Designing a minibinder for a SnoaL-like protein

The target is a SnoaL-like domain-containing protein from Actinomycetota.

Target sequence: MGRDAVTGWVERYEQAWRAQDVDGLDRLFAEDARYLRSPYDPEPLEGLDAIRGFWADPTPFTMTAAVIAADGPDAVVRVEVRYGGDKPQEYRDLWVLRFGPDGRAELFEEWAYWPEKTYTVAE

Starting binder sequence: MSERERIFRARARLVLAPYDRSVARGQTPDPERGRELRRFLAAMEARIRAGDEEAGWPRRALRQ

Predicted starting complex, target first:
């Protein structure tokens, strides 16, 4: 996957997230995709059905993304998310991806943290 | 060193590898991308070392 293709995938992810298009996740994830919710997730989500059961979050948000690396099937994307609500939250996310031959993700990992925690060393 | 910290360090090396290969092949001309990635990883490691059990997890995984 080239950088433009990764950018396109990220845009489609955002569109699906904003629309809460759980049914359409088969255009983003392979049938047997693995989804790690953290770098140390002891119970990865296995397969599209498991991902669909976890994935929905209707909380209003904005996001920005930058492709850090795109190397063959592998990609790393930096993402900043801001949630609205009673107490607005910003969080920083790293998406770690491996793509299959049809451009759907076979592996998706999220690595997130919130900079407003008191011991954050975000520089 | 905690088990989570050990796992995170191992995973971080795997995340850096695609970036390093991309640089070696001349496909990542912006050095700010590497600085960005390393800052992110350092910040997350610091939170894990400080005992932040929420570090590494997205909001929806923490709010069941």
């Amino acid at each position: 996957m080239g950088r433009d293709a990764v950018t396109g995938w990220v845009e489609r992810y955002e569109q699906a997230w904003r629309a809460q298009d759980v049914d359409g996740l088969d255009r983003l994830f392979a049938e047997d995709a693995r989804y790690l919710r953290s770098p140390y997730d002891p119970e990865p989500l296995e397969g599209l059905d498991a991902i669909r059961g976890f994935w929905a979050d209707p909380t209003p948000f904005t996001m920005t993304a930058a492709v850090i690396a795109a190397d063959g099937p592998d990609a790393v994307v930096r993402v900043e998310v801001r949630y609205g609500g009673d107490k607005p939250q910003e969080y920083r996310d790293l998406w770690v991806l491996r793509f299959g031959p049809d451009g759907r993700a076979e592996l998706f990992e999220e690595w997130a943290y919130w900079p407003e925690k008191t011991y954050t060393v975000a520089e | 060193m905690s088990e989570r910290e050990r796992i995170f360090r191992a995973r971080a090396r795997l995340v850096l590898a695609p970036y390093d290969r991309s640089v070696a092949r001349g496909q990542t001309p912006d050095p700010e991308r590497g600085r960005e990635l390393r800052r992110f990883l350092a910040a997350m490691e610091a939170r894990i070392r400080a005992g932040d059990e929420e570090a590494g997890w997205p909001r929806r995984a923490l709010r069941q």

All structures and binding effects described here are computer predictions, not measurements.

What happens when the starting binder takes Leu37Ile/Arg47Ala? Leu37, in its second helix, rests on target Ile68 and Leu94, while Arg47 lies against target Tyr113, Lys117 and Tyr119 and hydrogen-bonds to the backbone of Trp114 and Pro115. Computed binding is about the same, so the starting design remains the parent, the best design so far. Ile37 keeps the leucine's partners, but Ala47 only grazes Tyr113. The arginine's network may matter less than it appears to, unless the mutations offset each other.

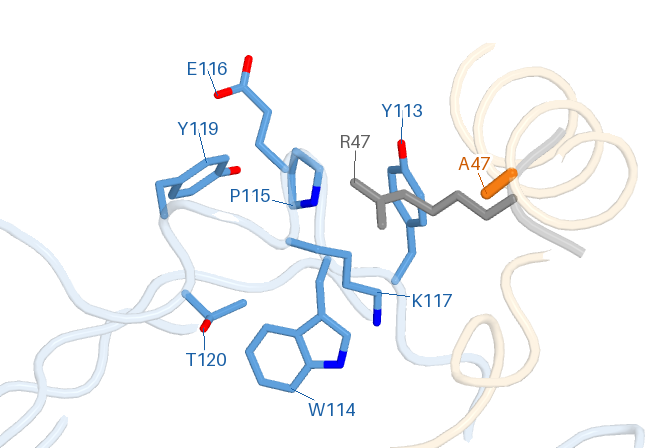
Arg47Ala near target Tyr113, Trp114, Pro115, Lys117 and Tyr119, with the old side chain gray, the new one orange and target residues blue. Dashes in these pictures mark polar contacts in a single prediction; the discussion ignores those that don't recur across predictions.

How does Pro58Ser/Arg59Pro fare where the binder's loop enters its third helix? Pro58 touches target Arg37 and Glu110, and Arg59 meets target Thr59 and Tyr83 and forms a salt bridge with Asp57. The predicted gain is large, and this design becomes the parent. Ser58 hydrogen-bonds to Glu110 and pairs its backbone with that of Arg37, while Pro59 settles against target Tyr83 and Tyr91. Serine offers hydrogen-bond donors that proline lacks, and proline often suits a helix's first turn, so either or both may help.

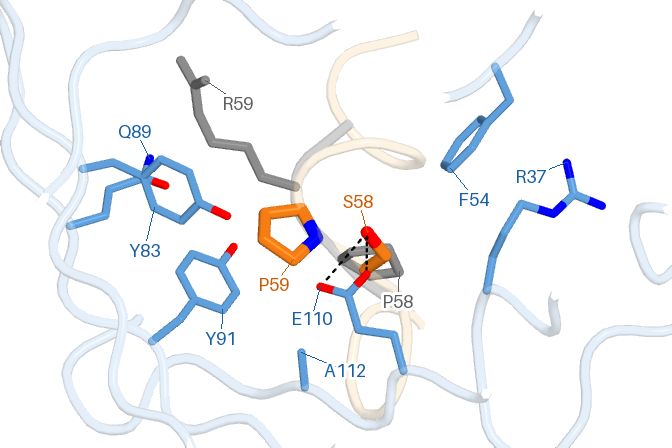
Pro58Ser/Arg59Pro with target Arg37, Tyr83, Tyr91 and Glu110.

What does Ser58Asp do, given that this serine bonds to target Glu110 and the backbone of Arg37? Computed binding goes down, and serine stays. Aspartate preserves the backbone pairing but loses the bond to Glu110. It also puts a negative charge beside that glutamate, so repulsion is a likely cause.

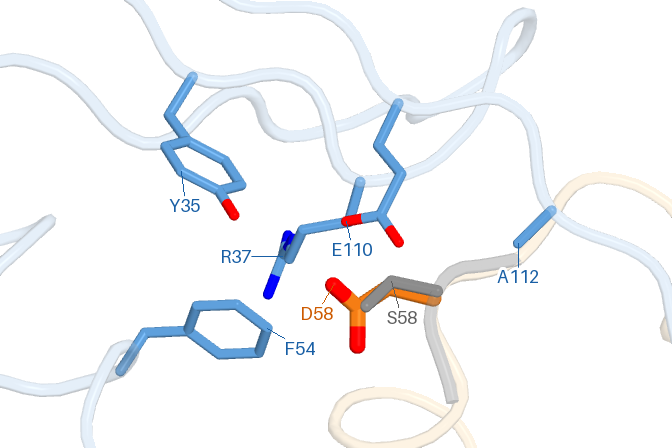
Ser58Asp with target Arg37, Phe54 and Glu110.

In the binder's first helix, Arg11 lies against target Pro39 and Trp111 and forms a salt bridge with Glu109. What is the effect of Arg11Lys? The predicted effect is positive, and the mutation is carried forward. Lysine keeps these contacts and adds a hydrogen bond to the backbone of Pro39. Its compact charged tip may fit better between that backbone and the glutamate.

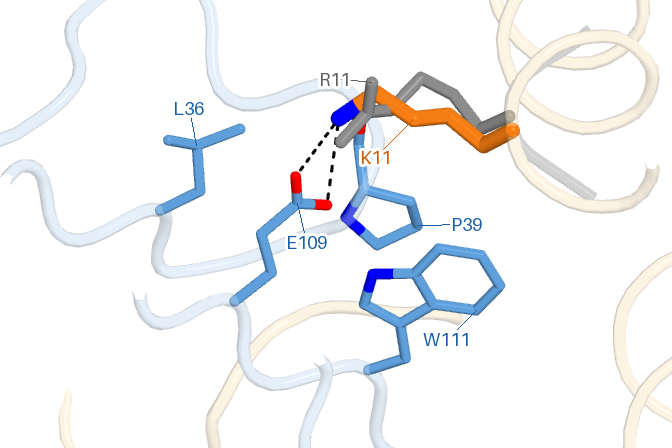
Arg11Lys with target Pro39, Glu109 and Trp111.

Further along that helix, the parent's Pro18 only brushes target Ala69, Asp71 and Asp74. What follows from Pro18Val? This step brings a predicted gain and supplies the new parent. Val18 sits against Asp74, and binder Ser22 and Gln27 gain hydrogen bonds to the backbone of target Ala70 and Arg3, respectively. Proline interrupts a helix's own hydrogen bonding, so replacing it may let this stretch seat better.

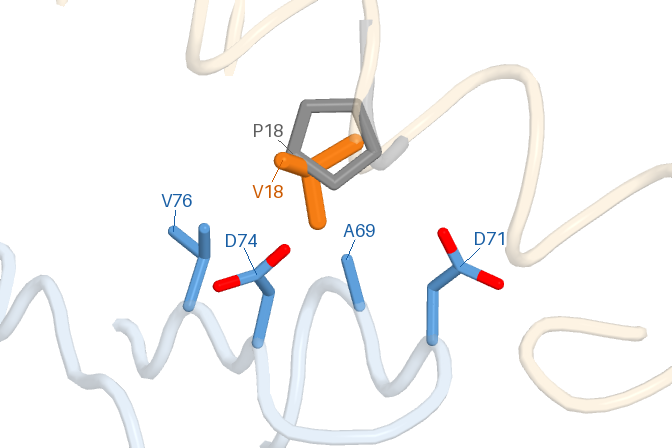
Pro18Val with target Ala69, Asp71, Asp74 and Val76.

How does the binder's loop respond to Gly56Val, where the glycine makes a backbone-to-backbone hydrogen bond with target Ala112? The predicted loss is large, so the parent is unchanged. Valine keeps that bond and even adds contact with target Pro39 and Trp111, though binder Phe40 loses touch with target Asp93 and Trp111. The loop may need the small size or backbone freedom of glycine.

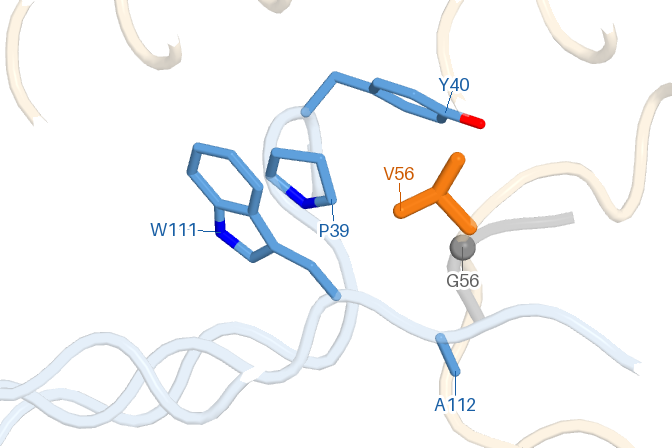
Gly56Val with target Pro39, Tyr40, Trp111 and Ala112.

What comes of Leu37Tyr/Arg60Tyr? Binder Leu37 contacts target Ile68 and Leu94, while Arg60, in the third helix, lies against target Phe54, bonds to Tyr13 and the Trp55 backbone, and pairs with Asp57. Computed binding falls sharply, and neither mutation is kept. Tyr37 additionally reaches target Val76, and Tyr60 trades the arginine's polar links for a bond to the target's Ala56 backbone. A bulky ring at 37 may crowd the second helix, but the two effects cannot be separated.

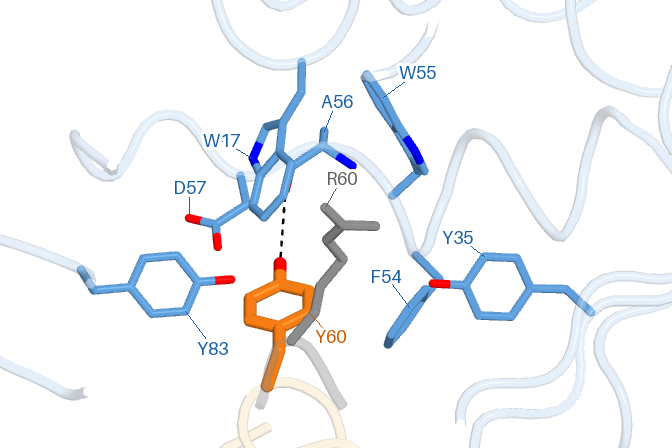
Arg60Tyr with target Phe54, Trp55, Ala56 and Asp57.

Binder Arg21 forms a salt bridge with target Asp71, and Trp57 in the loop spreads across target Arg37, Ser38, Tyr40, Asp41 and Pro42. What does Arg21Tyr/Trp57Glu change? The predicted effect is negative, and the parent stands. Tyr21 touches Asp71 without the charge pairing, while Glu57 makes only glancing contact. Losing the broad tryptophan surface is a plausible cause, though this step does not isolate it.

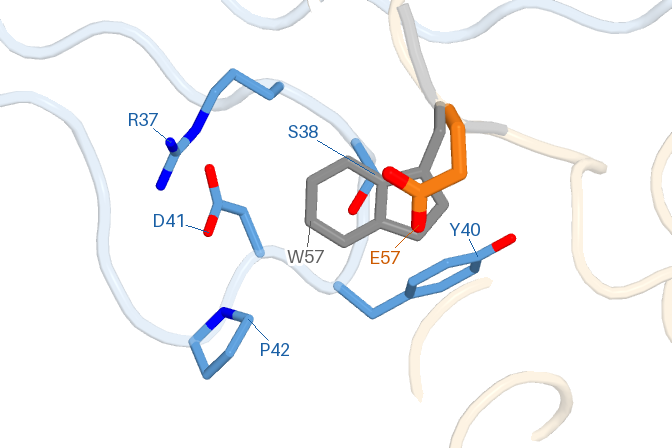
Trp57Glu with target Arg37, Ser38, Tyr40, Asp41 and Pro42.

What about Gln27Ile/Arg49Glu? Gln27, in the loop after the binder's first helix, touches target Ala70 and bonds to the Arg3 backbone, whereas Arg49 scarcely reaches target Ala122. The predicted effect is neutral, and the pair is not adopted. Ile27 still meets Ala70 and bonds to Arg3 through its own backbone, while Glu49 has no lasting target contact. Neither original side chain seems essential.

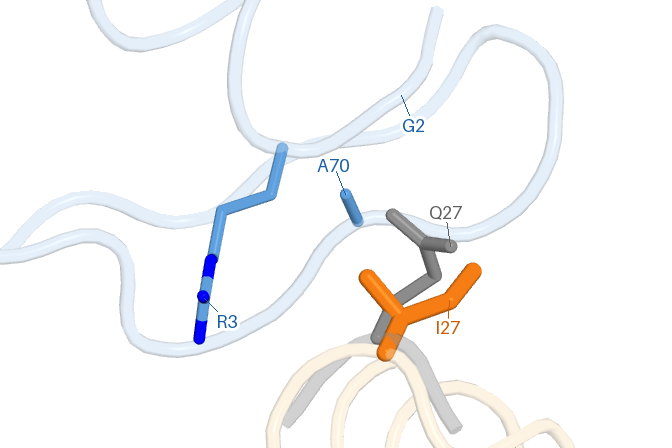
Gln27Ile with target Gly2, Arg3 and Ala70.

Ala55 in the binder's loop hydrogen-bonds through its backbone to target Tyr40. How does Ala55Arg compare? It gives a large predicted loss, so alanine remains. Arg55 keeps the bond and reaches target Trp114, while binder Arg47 loses its bonds to the backbone of Trp114 and Pro115. Since Arg47 was replaced earlier at little apparent cost, those lost bonds are a doubtful explanation, and the long side chain may instead crowd the loop.

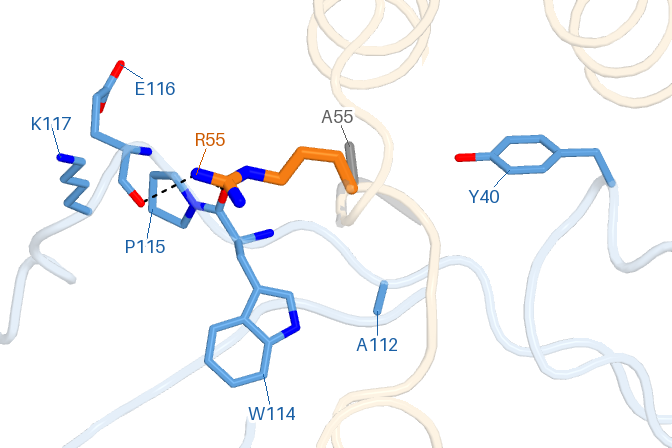
Ala55Arg with target Tyr40, Trp114 and Pro115.

What happens with Arg21His, at the first-helix arginine that forms a salt bridge with target Asp71? Computed binding holds about level, and the parent keeps arginine. Histidine stays against Asp71 and hydrogen-bonds to it. A polar contact appears to suffice here, perhaps because binder Arg25 also pairs with that aspartate.

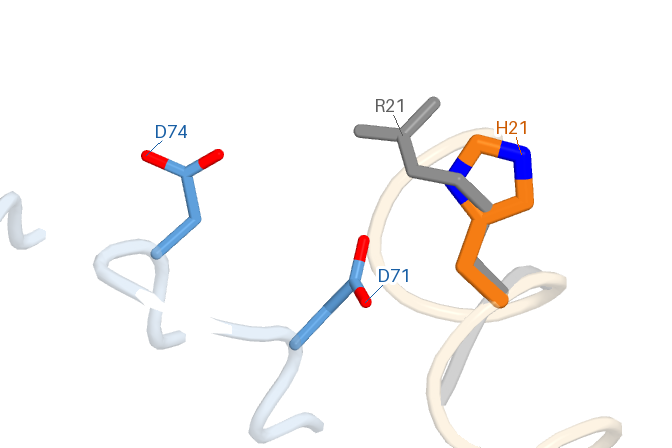
Arg21His with target Asp71 and Asp74.

Where does Ser22Lys/Arg60Glu lead? Binder Ser22 touches target Ala69 and bonds to the Ala70 backbone, while Arg60 engages target Tyr13, Phe54, Trp55 and Asp57. The predicted effect is strongly negative, and both mutations are dropped. Lys22 retains the backbone bond, although binder Gln27 loses its hold on target Arg3 and Ala70. Glu60 bonds to target Tyr83 but sits near the acidic Asp57 and Glu110. Repulsion is a likely contributor, with the lysine's share unknown.

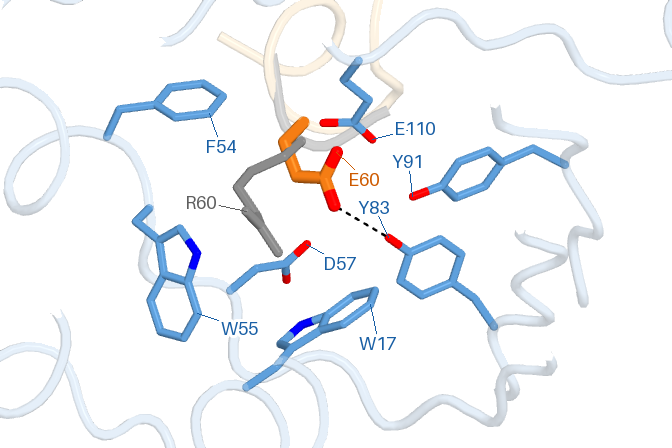
Arg60Glu with target Phe54, Asp57, Tyr83 and Glu110.

Binder Arg25 pairs with target Asp71, and Ala50, at the end of the second helix, touches target Tyr119 and Val121. What does Arg25Lys/Ala50Asn bring? There is no clear predicted change, so the parent stays. Lys25 preserves the salt bridge, and Asn50 adds contact with target Thr120 and a bond to the Ala122 backbone. Extra contacts with this possibly mobile tail of the target may be worth little.

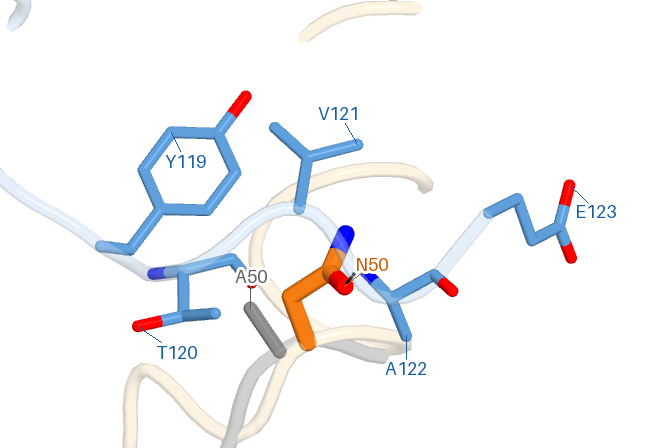
Ala50Asn with target Tyr119, Thr120, Val121 and Ala122.

How does the binder respond to Arg21Met/Phe40Ile? Arg21 pairs with target Asp71, and Phe40, in the second helix, covers target Arg92, Asp93, Leu94, Trp111 and Tyr113. Computed binding goes down, and the pair is set aside. Met21 touches Asp71 but offers no polar bond, while Ile40 reaches target Arg78 and gives up Arg92, Asp93 and Trp111. Isoleucine probably covers this patch less well than a flat ring, though the methionine may also contribute.

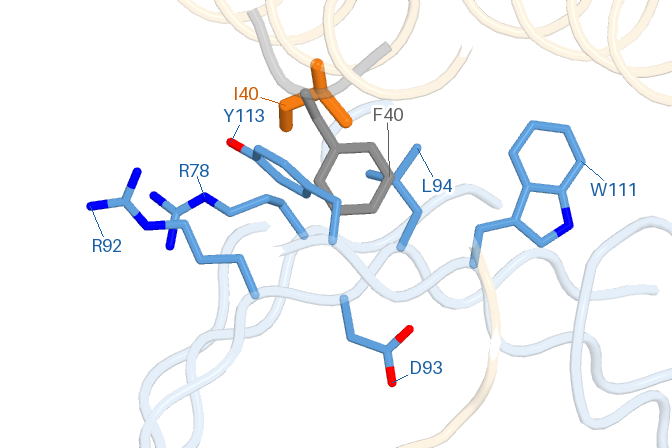
Phe40Ile with target Arg92, Asp93, Leu94, Trp111 and Tyr113.

Leu62, in the binder's third helix, has only faint contact with target Tyr91. What is the effect of Leu62Asp? The result is a predicted loss, and leucine is retained. Asp62 makes no persistent target contact, and elsewhere binder Asp52 loses its salt bridge with target Lys117. The local contacts explain little, though aspartate's weak preference for helices may play a part.

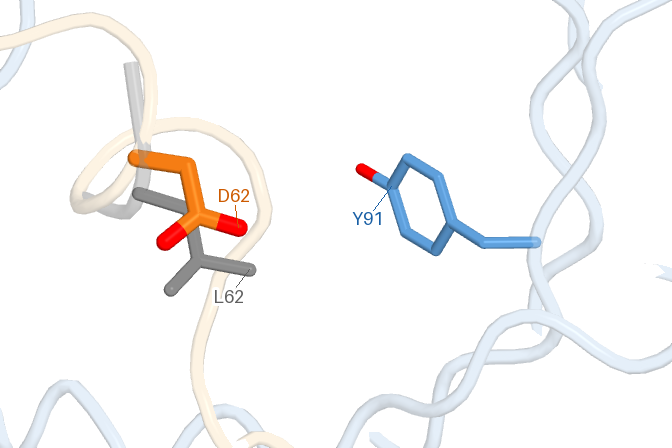
Leu62Asp with target Tyr91.

What do Arg47Leu/Gly56Tyr do together? Binder Arg47 meets target Tyr113 and Tyr119 and bonds to the backbone of Trp114, Pro115 and Lys117, while Gly56 pairs with the target's Ala112 backbone. Computed binding drops steeply, leaving the parent in place. Leu47 retains only Tyr113, and Tyr56 contacts target Tyr40 instead of Ala112. Earlier steps at these positions make the glycine's replacement the likelier cause, without proving it.

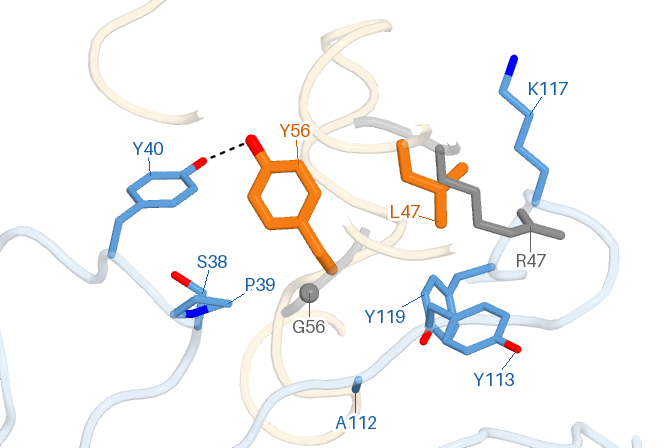
Arg47Leu/Gly56Tyr with target Tyr40, Ala112, Tyr113, Lys117 and Tyr119.

Near the start of the binder's first helix, Arg4 lies against target Tyr40 and hydrogen-bonds to it. How does Arg4Phe fare? The predicted effect is about nil, and arginine stays. Phenylalanine keeps the contact without the hydrogen bond, suggesting that covering the tyrosine serves about as well.

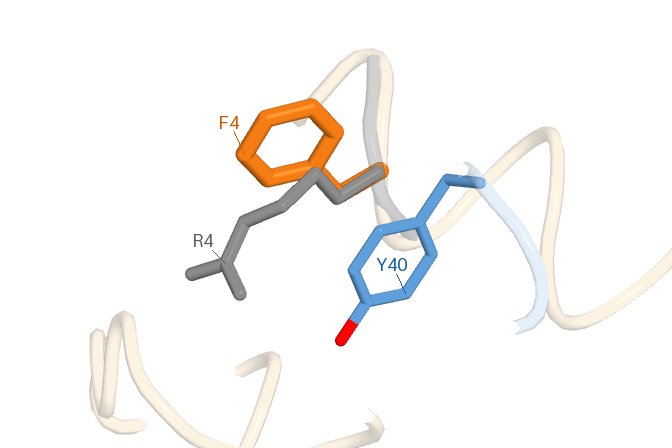
Arg4Phe with target Tyr40.

What follows from Arg60Trp, where the binder's arginine rests on target Phe54 and Trp55, bonds to Tyr13 and pairs with Asp57? Computed binding is essentially unchanged, and the parent is kept. Tryptophan bonds to the target's Phe54 backbone and lies across Phe54, Ala56, Asp57 and Pro58. Its broad surface may make up for the lost polar links, so a positive charge is apparently optional here.

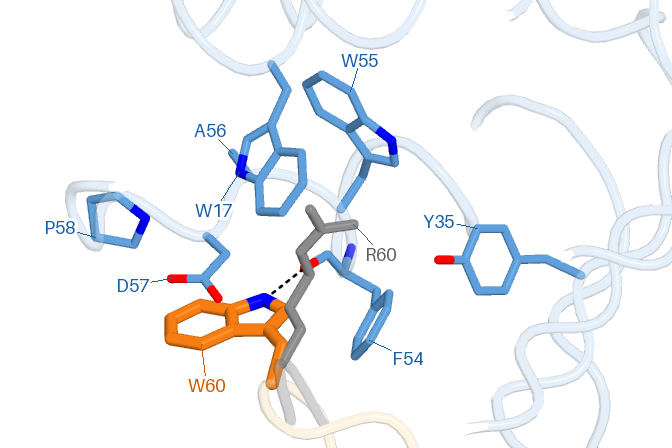
Arg60Trp with target Phe54, Trp55, Ala56, Asp57 and Pro58.

What does Gly56Glu do at the loop glycine whose backbone pairs with target Ala112? A large predicted loss follows, and glycine is kept. Glu56 bonds to target Tyr40, while both the Ala112 pairing and binder Ala55's bond to Tyr40 disappear. Valine was also costly despite keeping the Ala112 bond, so the shared problem is probably fitting a side chain into this loop position.

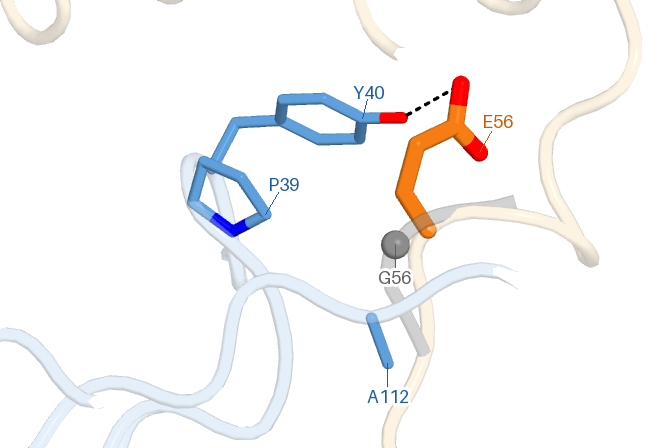
Gly56Glu with target Pro39, Tyr40 and Ala112.

The best design overall carries Arg11Lys/Pro18Val/Pro58Ser/Arg59Pro. It shows a large predicted gain over the start, and its interface is modelled with confidence.

Final binder sequence: MSERERIFRAKARLVLAVYDRSVARGQTPDPERGRELRRFLAAMEARIRAGDEEAGWSPRALRQ

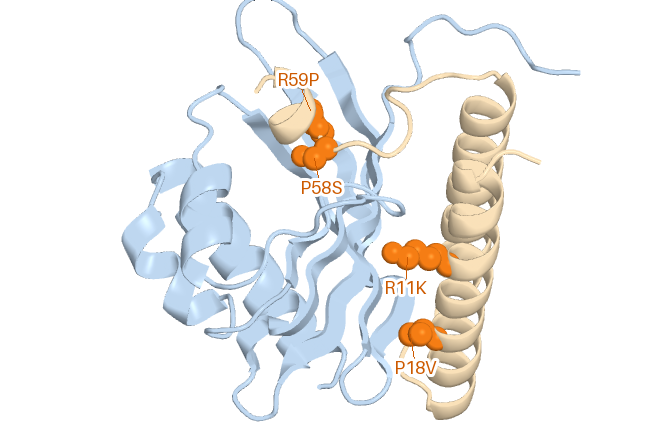
The whole final complex, with the target pale blue, the binder pale orange and the side chains that differ from the start as orange spheres.

For this target, the predictions favor a binder loop that fits closely against the backbone, with a small alanine at 55 and glycine at 56 beside target Tyr40 and Ala112. They favor serine at 58, bonding to target Arg37 and Glu110, together with proline at 59 against Tyr83 and Tyr91. In the first helix, they prefer lysine at 11, between target Pro39 and Glu109, and valine over proline at 18. Binder Phe40, over target Leu94 and Trp111, and Trp57, over the target's Arg37 to Pro42 loop, look worth keeping as aromatics, although each was changed only alongside another mutation.

The predictions leave more freedom elsewhere in the binder, accepting arginine or phenylalanine at 4, arginine or histidine at 21, and arginine or tryptophan at 60. They argue against any of the tested side chains at 56, arginine at 55, and aspartate at 58 or 62. Paired mutations also cast doubt on tyrosine at 37 and on glutamate at 60, which faces the target's acidic Asp57 and Glu110.